The target was a DUF6957 domain-containing protein from Pseudomonas.

Target sequence: MELLRIAEMTSLTGEPTAGATTSSAQAIEEKLSRTTKPHCIVLAWVVVDVQGADHLVPTGSHLLPIVMYSHHVVSHSSGQLAQGETVLTGFATYYDPRGIFETADAIYILLHHGFRKTAHIDTVRAAR

Starting nanobody, numbered sequentially along the chain: EVQLLESGGGEVQPGGSLRLSCAASGFTFSDYEMSWYRQAPGKQREWVSTILPNGFTFYAESVKGRFTISRDNAKNTLYLQMSSLRAEDTAVYYCARKSIAYSGGGGSRSHVWGQGTLVTVKP

In silico complex, binder last:
């Protein structure tokens, strides 16, 4: 049961969702290279709206109850994540339709198309 | 125990082809993302290609159009078909079972690696 829920959460299915194009990702990366916060370009990604996380994402906090799972890291500006790695993020501090998904530790550029879906916090924790 | 055993390496002329195989055991092969990496003499290990459980594939730009990753879940085997080989493709090629890296201070798990197979493209 738990493995099935994790597989459903991470699968490349759900509501089709646009991210950055190759050209817009380059423009975003150029702007981000002028800052110190790491950035990471990813492919094959899923944005997950997290249910049951109210105690982890209190009202008034800077966190949003969404995480991102990617099957493929393209690049990481400081080398913290290697090309080809799979990544599961913590909760976002910012997310927008240009494909910018920011967490406390990095800005993720969501390249091309991915998916959006919902999963329960218990499933997110089990995937960790 | 989880084991990955690469084979199929050897010497080949430029423009030639080779097929690498990776025999997997000790885990449910069909559940895992699998990758090929390579390490040229004096260089860091670099990613080559990845295949997901559902068959979706990704390639490094340097090999796109020349290499094809595939899997046979019934045989617990990962493949890399290499064509149009160049001198810069000379390396030890490693099979890897991918692990998840966690952002935000969580732990990460290491990939499981094979022992590698040498591919030499002669000038």
């Amino acid at each position: 049961m738990e493995l099935l829920r994790i597989a459903e959460m991470t699968s490349l299915t759900g509501e089709p969702t646009a991210g950055a194009t190759t050209s817009s990702a380059q423009a975003i990366e150029e702007k981000l290279s002028r800052t110190t916060k790491p950035h990471c370009i990813v492919l094959a990604w899923v944005v997950v709206d997290v249910q049951g996380a109210d105690h982890l994402v209190p009202t008034g906090s800077h966190l949003l109850p969404i995480v991102m799972y990617s099957h493929h890291v393209v690049s990481h500006s400081s080398g913290q994540l290697a090309q080809g790695e799979t990544v599961l993020t913590g909760f976002a501090t910012y997310y927008d339709p240009r494909g910018i998904f920011e967490t406390a530790d990095a800005i993720y550029i969501l390249l091309h198309h991915g998916f959006r879906k919902t999963a329960h916090i218990d499933t997110v924790r089990a995937a960790r | 125990e989880v084991q990955l055993l690469e084979s199929g390496g050897g010497e080949v002329q430029p423009g030639g082809s080779l097929r690498l195989s990776c025999a997997a055991s000790g885990f449910t092969f069909s559940d895992y993302e699998m990758s090929w990496y390579r390490q040229a003499p004096g260089k860091q290990r670099e990613w080559v290609s990845t295949i997901l459980p559902n068959g979706f594939t990704f390639y490094a730009e340097s090999v796109k159009g020349r290499f094809t990753i595939s899997r046979d879940n019934a045989k617990n085997t990962l493949y890399l078909q290499m064509s149009s080989l160049r001198a810069e493709d000379t390396a030890v090629y490693y099979c890897a079972r991918k692990s998840i890296a966690y952002s935000g201070g969580g732990g990460s798990r290491s990939h499981v690696w094979g022992q590698g197979t040498l591919v030499t493209v002669k000038p």

Every structure described here, and every gain, loss or neutral effect, was computed rather than measured.

The first mutation was S99G, in the binder's CDR3, and its predicted consequence for complex formation was a large gain. The starting nanobody could not be placed reliably on the target, whereas this variant could. Gly99 only grazed target Thr86, so the benefit may have come from backbone freedom or the removal of an obstructing side chain. The variant became the baseline.

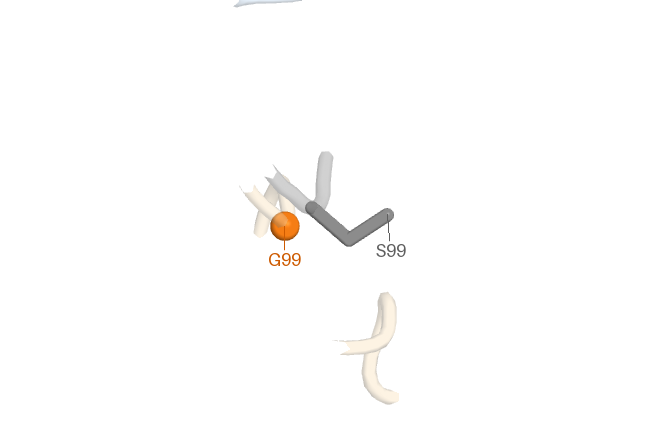
S99G, with no target residue near enough to draw; close-ups show old side chains in gray, new ones in orange and target residues in blue. Dashes in these pictures mark polar contacts in a single prediction; the text goes by what most predictions agree on, which may be fewer bonds.

For K98R with Y102L, both in CDR3, predicted affinity was lower than the baseline's. Lys98 had hydrogen-bonded to target Thr86 and the backbone of His71 and Gly84, while resting against Glu85. Arginine kept only the backbone bonds. Leu102, like tyrosine, met target Leu88 and Arg128, but binder Glu33 and Ile100 lost contacts with target Thr86. Neither mutation could be blamed alone.

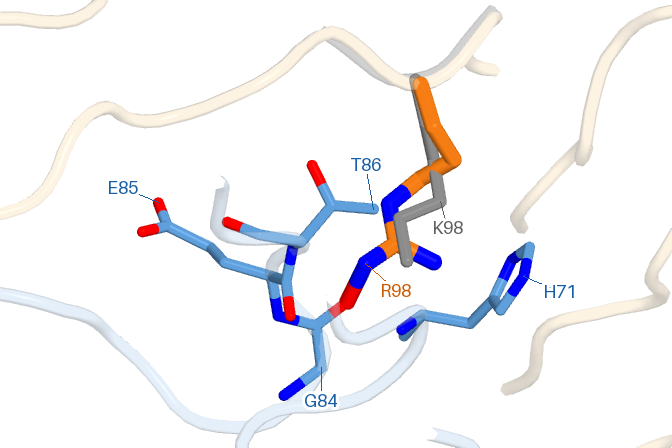
K98R beside target His71, Gly84, Glu85 and Thr86.

Modelling estimated that E33L in CDR1 with F58Q in CDR2 greatly diminished binding. Glu33 had hydrogen-bonded to target His71 and Thr86, and Phe58 had lain against target Leu43 and His72. With both carboxylate and ring gone, no reliable complex emerged.

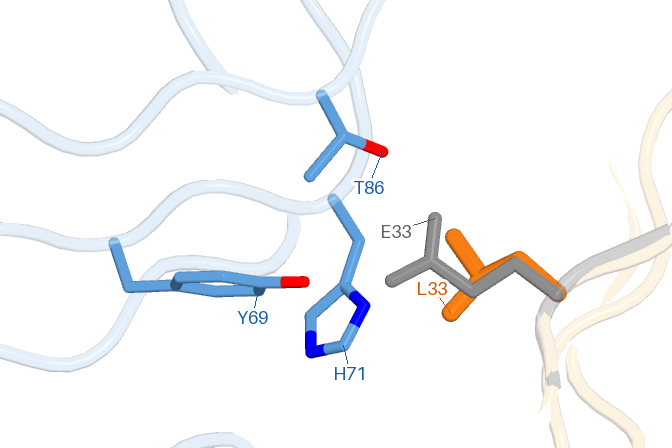
E33L, laid onto the baseline pose, with target Tyr69, His71 and Thr86.

The CDR3 pair A101V and S103A gave a predicted affinity gain. Backbone hydrogen bonds persisted from binder position 101 to target Thr86 and Leu88, and from 103 to Leu88. Valine, which suits such strand pairing, added a hydrophobic contact with target Leu81. Both mutations entered the baseline.

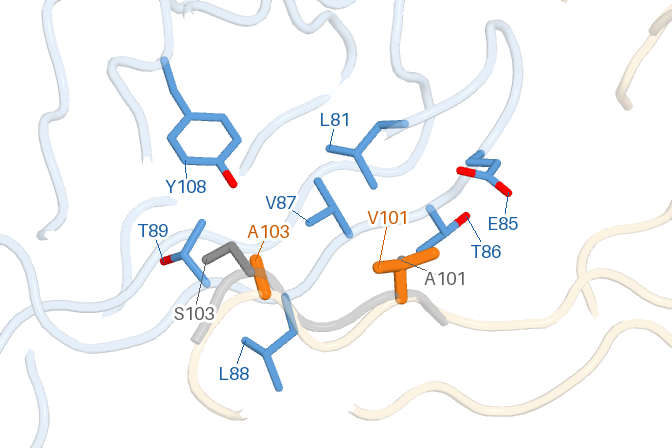
A101V and S103A near target Leu81, Thr86, Leu88 and Thr89.

For K98A, the computed consequence was a large loss of binding. Alanine made no lasting contact where lysine had reached target His71, Gly84, Glu85 and Thr86. A methyl group apparently offered too little to this polar site.

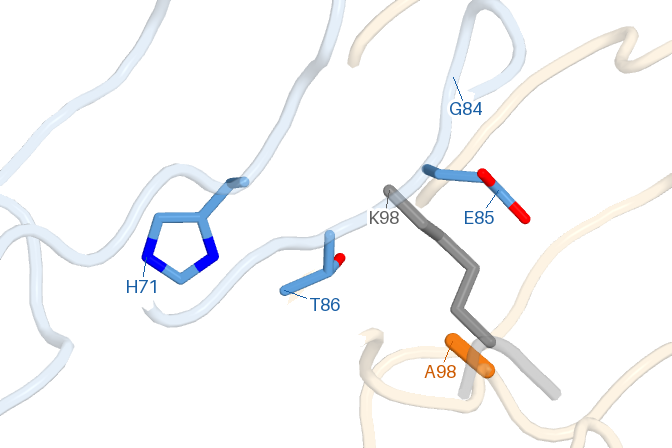
K98A beside target His71, Gly84, Glu85 and Thr86.

Variant V101A had lower predicted affinity than the baseline. The strand pairing survived, but the contact with target Leu81 vanished, and new contacts from binder Ala103 and Gly104 to target Thr89 and Asp105 did not compensate. This reversion isolated the valine's contribution, which probably came from covering Leu81.

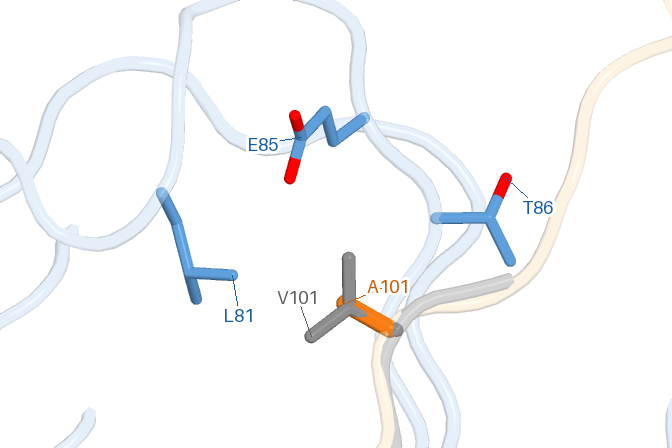
V101A near target Leu81, Glu85 and Thr86.

The calculations indicated that K98A with G99Y sharply weakened binding. No dependable binding geometry remained. Tyrosine may have crowded the space beside target Thr86, but K98A had been very damaging alone, so the ring's share was unclear.

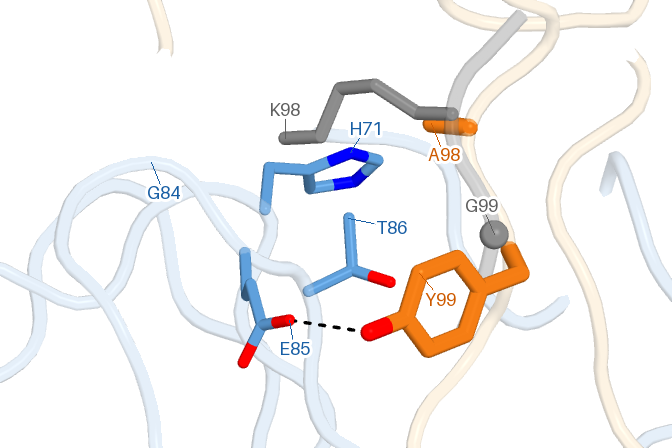
K98A and G99Y with target His71, Gly84, Glu85 and Thr86.

Variant E33R brought a large loss in predicted affinity. Arginine hydrogen-bonded to target Tyr69 and Thr86 but gave up glutamate's hold on target His71. That histidine seemed better served by an acidic partner than by a long, positive one.

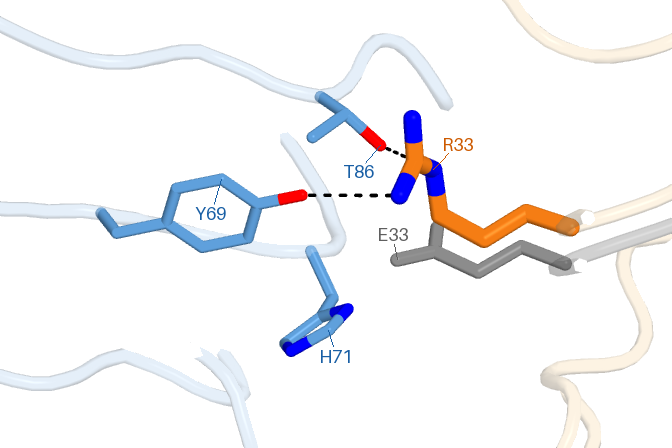
E33R among target Tyr69, His71 and Thr86.

E33D was combined with S110P in CDR3, and the predicted effect on complex formation was a large gain. The shorter Asp33 kept the hydrogen bond to target His71 and released Thr86. Binder position 110 had no lasting target contact before or after, but neighbouring Arg109 gained hydrogen bonds to the backbone of target Ala126 and Arg128. Proline may have stiffened the loop favorably, although the mutations were never separated. Both were carried into the baseline.

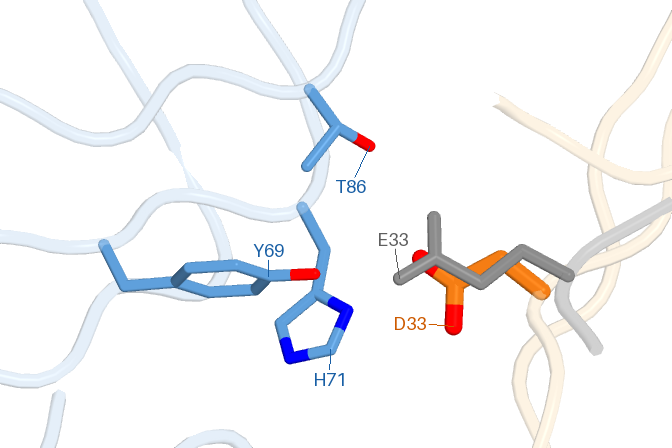
E33D among target Tyr69, His71 and Thr86.

With I100V and R109Q in CDR3, predicted affinity was similar to the baseline's. Val100 still lay against target Tyr69 and Thr86. Where Arg109 had bonded to the backbone of target Ala126, Ala127 and Arg128, glutamine bonded only to Ala127 and leaned on Arg128. The fuller network thus appeared dispensable, and the baseline stood.

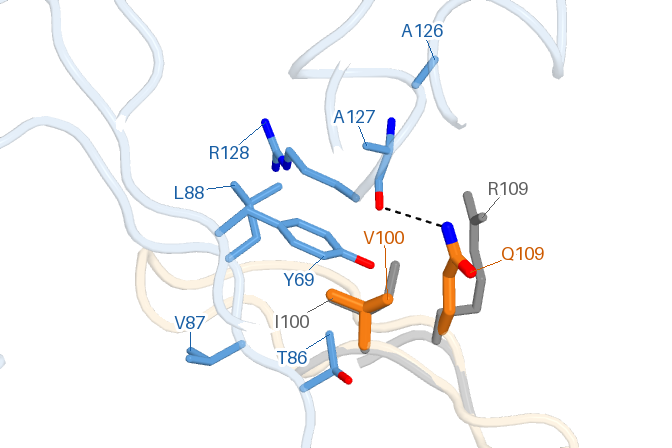
I100V and R109Q with target Tyr69, Thr86 and Ala126 to Arg128.

Modelling estimated that I100L left binding essentially unchanged. Leucine retained target Tyr69 and Thr86 and also reached Val87, Leu88 and Arg128, while binder Arg109 lost its bond to target Ala126. The wider packing brought no evident advantage, and isoleucine stayed.

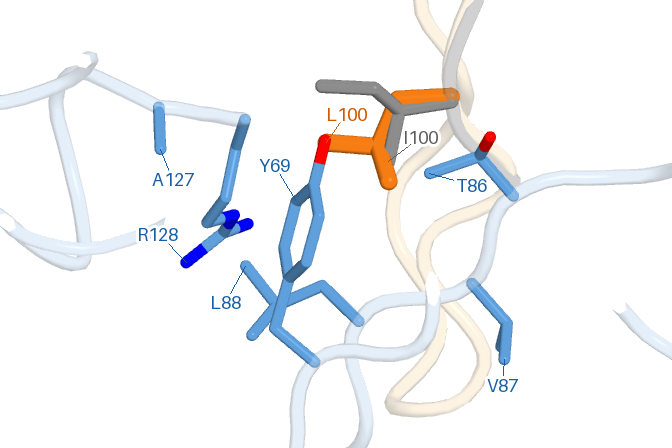
I100L near target Tyr69, Thr86, Val87, Leu88 and Arg128.

The pair F58R and Y102L produced a predicted affinity loss. Arg58 still touched target Leu43 and His72 but no longer Ala44. Leu102 kept target Leu88 and Arg128 but lost tyrosine's packing and hydrogen bond at target Ala127, and binder Arg109 lost its bond to Arg128. Removing either aromatic side chain could have been responsible.

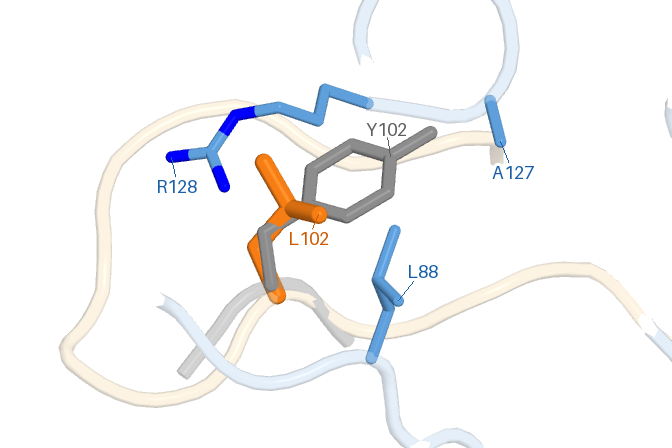
Y102L beside target Leu88, Ala127 and Arg128.

For V101I, the computed effect on complex formation was negligible. Isoleucine preserved the strand pairing and the contact with target Leu81, adding one with Glu85. Either beta-branched side chain seemed sufficient, and valine was retained.

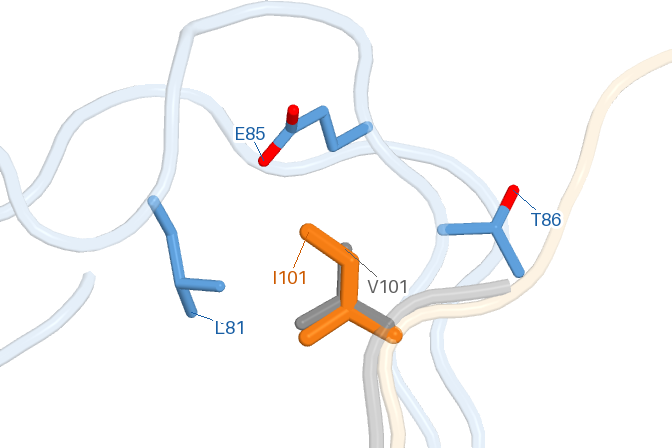
V101I near target Leu81, Glu85 and Thr86.

The variant carrying F58S and Y102W had lower predicted affinity than the baseline. Ser58 exchanged the ring's packing against target Leu43, Ala44 and His72 for a hydrogen bond to His72. Trp102 spread onto target Thr89 and Gly90 but let go of Ala127. New contacts elsewhere, including a salt bridge from binder Asp31 to target Arg5, apparently did not cover the cost.

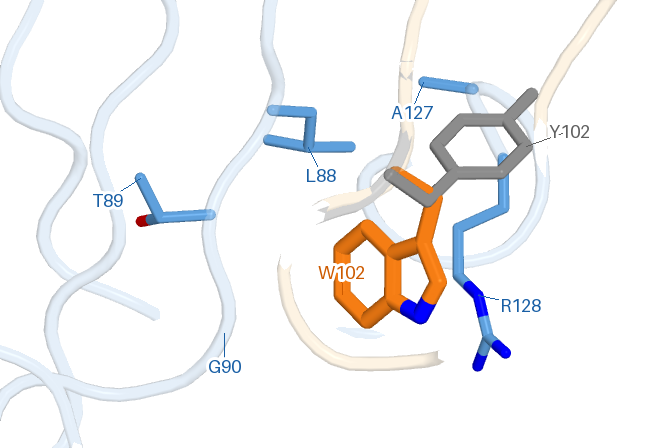
Y102W with target Leu88, Thr89, Gly90, Ala127 and Arg128.

The calculations indicated that L52S in CDR2 with I100F greatly reduced binding. Leu52 had rested on target His71, whereas serine merely brushed target Leu12. Phe100 kept isoleucine's partners and extended to target Leu88, Ala127 and Arg128. Uncovering the histidine, introducing a bulky ring, or both might explain the result.

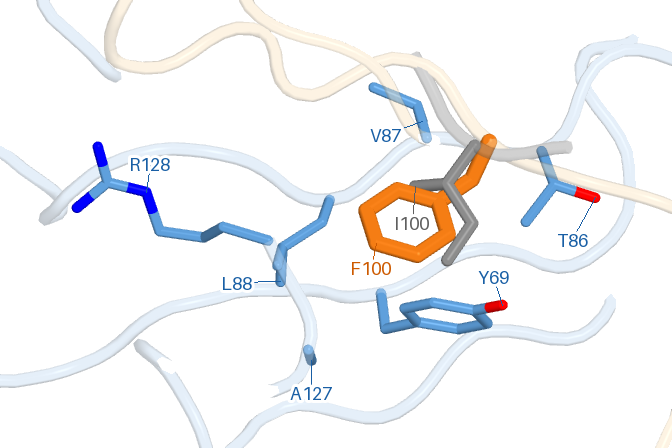
I100F near target Tyr69, Thr86, Leu88, Ala127 and Arg128.

D33F with F58W led to a large predicted affinity loss. The nanobody no longer settled into a credible position. Phenylalanine could not reproduce aspartate's hydrogen bond to target His71, and tryptophan may have fitted poorly against target Leu43, Ala44 and His72, but their separate effects were unknown.

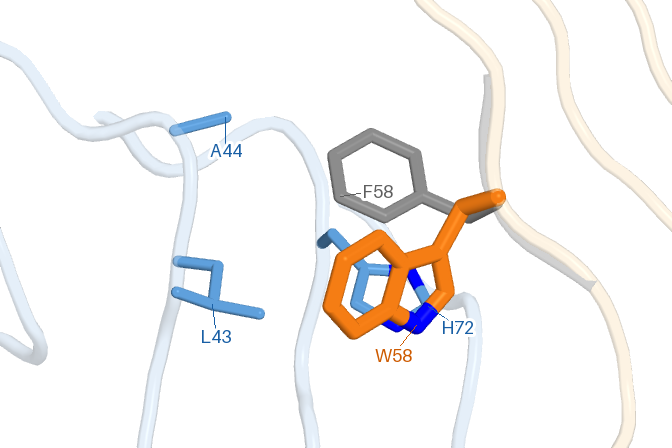
F58W, laid onto the baseline pose, with target Leu43, Ala44 and His72.

K98N with R109S made no appreciable difference to predicted complex formation. Asn98 only skimmed target Gly84 and Thr86, and Ser109 made no persistent contact, while binder Asp31 gained a salt bridge to target Arg5 and a contact with Ala7. The contacts did not readily explain why losing lysine's hydrogen bonds was tolerated here but costly in K98A. Neither mutation was kept.

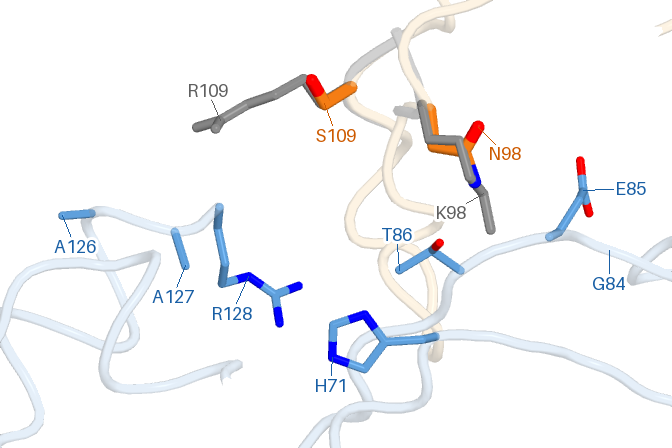
K98N and R109S with target His71, Gly84 to Thr86 and Ala126 to Arg128.

The best design overall carried E33D, S99G, A101V, S103A and S110P. Its interface was modelled with confidence, and its predicted binding far exceeded that of the start.

Final sequence: EVQLLESGGGEVQPGGSLRLSCAASGFTFSDYDMSWYRQAPGKQREWVSTILPNGFTFYAESVKGRFTISRDNAKNTLYLQMSSLRAEDTAVYYCARKGIVYAGGGGSRPHVWGQGTLVTVKP

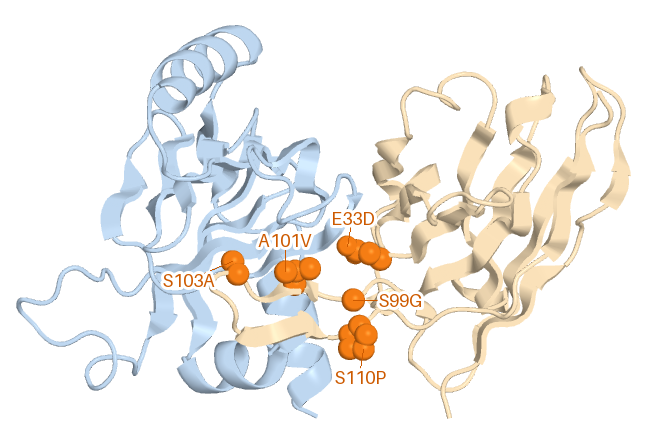
The whole final complex, with the target pale blue, the binder pale orange and side chains that differ from the start as orange spheres.

The predictions favored a CDR3 whose backbone paired with the target strand at Thr86 and Leu88, with glycine at binder position 99 and valine or isoleucine at 101 to reach target Leu81. Around target His71, they favored an acid at binder position 33, best as aspartate alongside Pro110, together with Leu52 and Lys98. Asparagine at 98 was tolerated in company with Ser109.

Binder Phe58 against target Leu43, Ala44 and His72, and binder Tyr102 against target Leu88, Ala127 and Arg128, also appeared preferred, although both were changed only in pairs. Binder Trp47, Phe56 and Gly104 made contacts but went untested. Position 100 accepted isoleucine, leucine or valine, and 109 accepted smaller polar residues in the combinations tried.

The predictions argued most directly against arginine at binder position 33 and alanine at 98 or 101. Less certainly, they disfavored hydrophobic residues at 33, serine at 52 and aromatic rings at 99 or 100.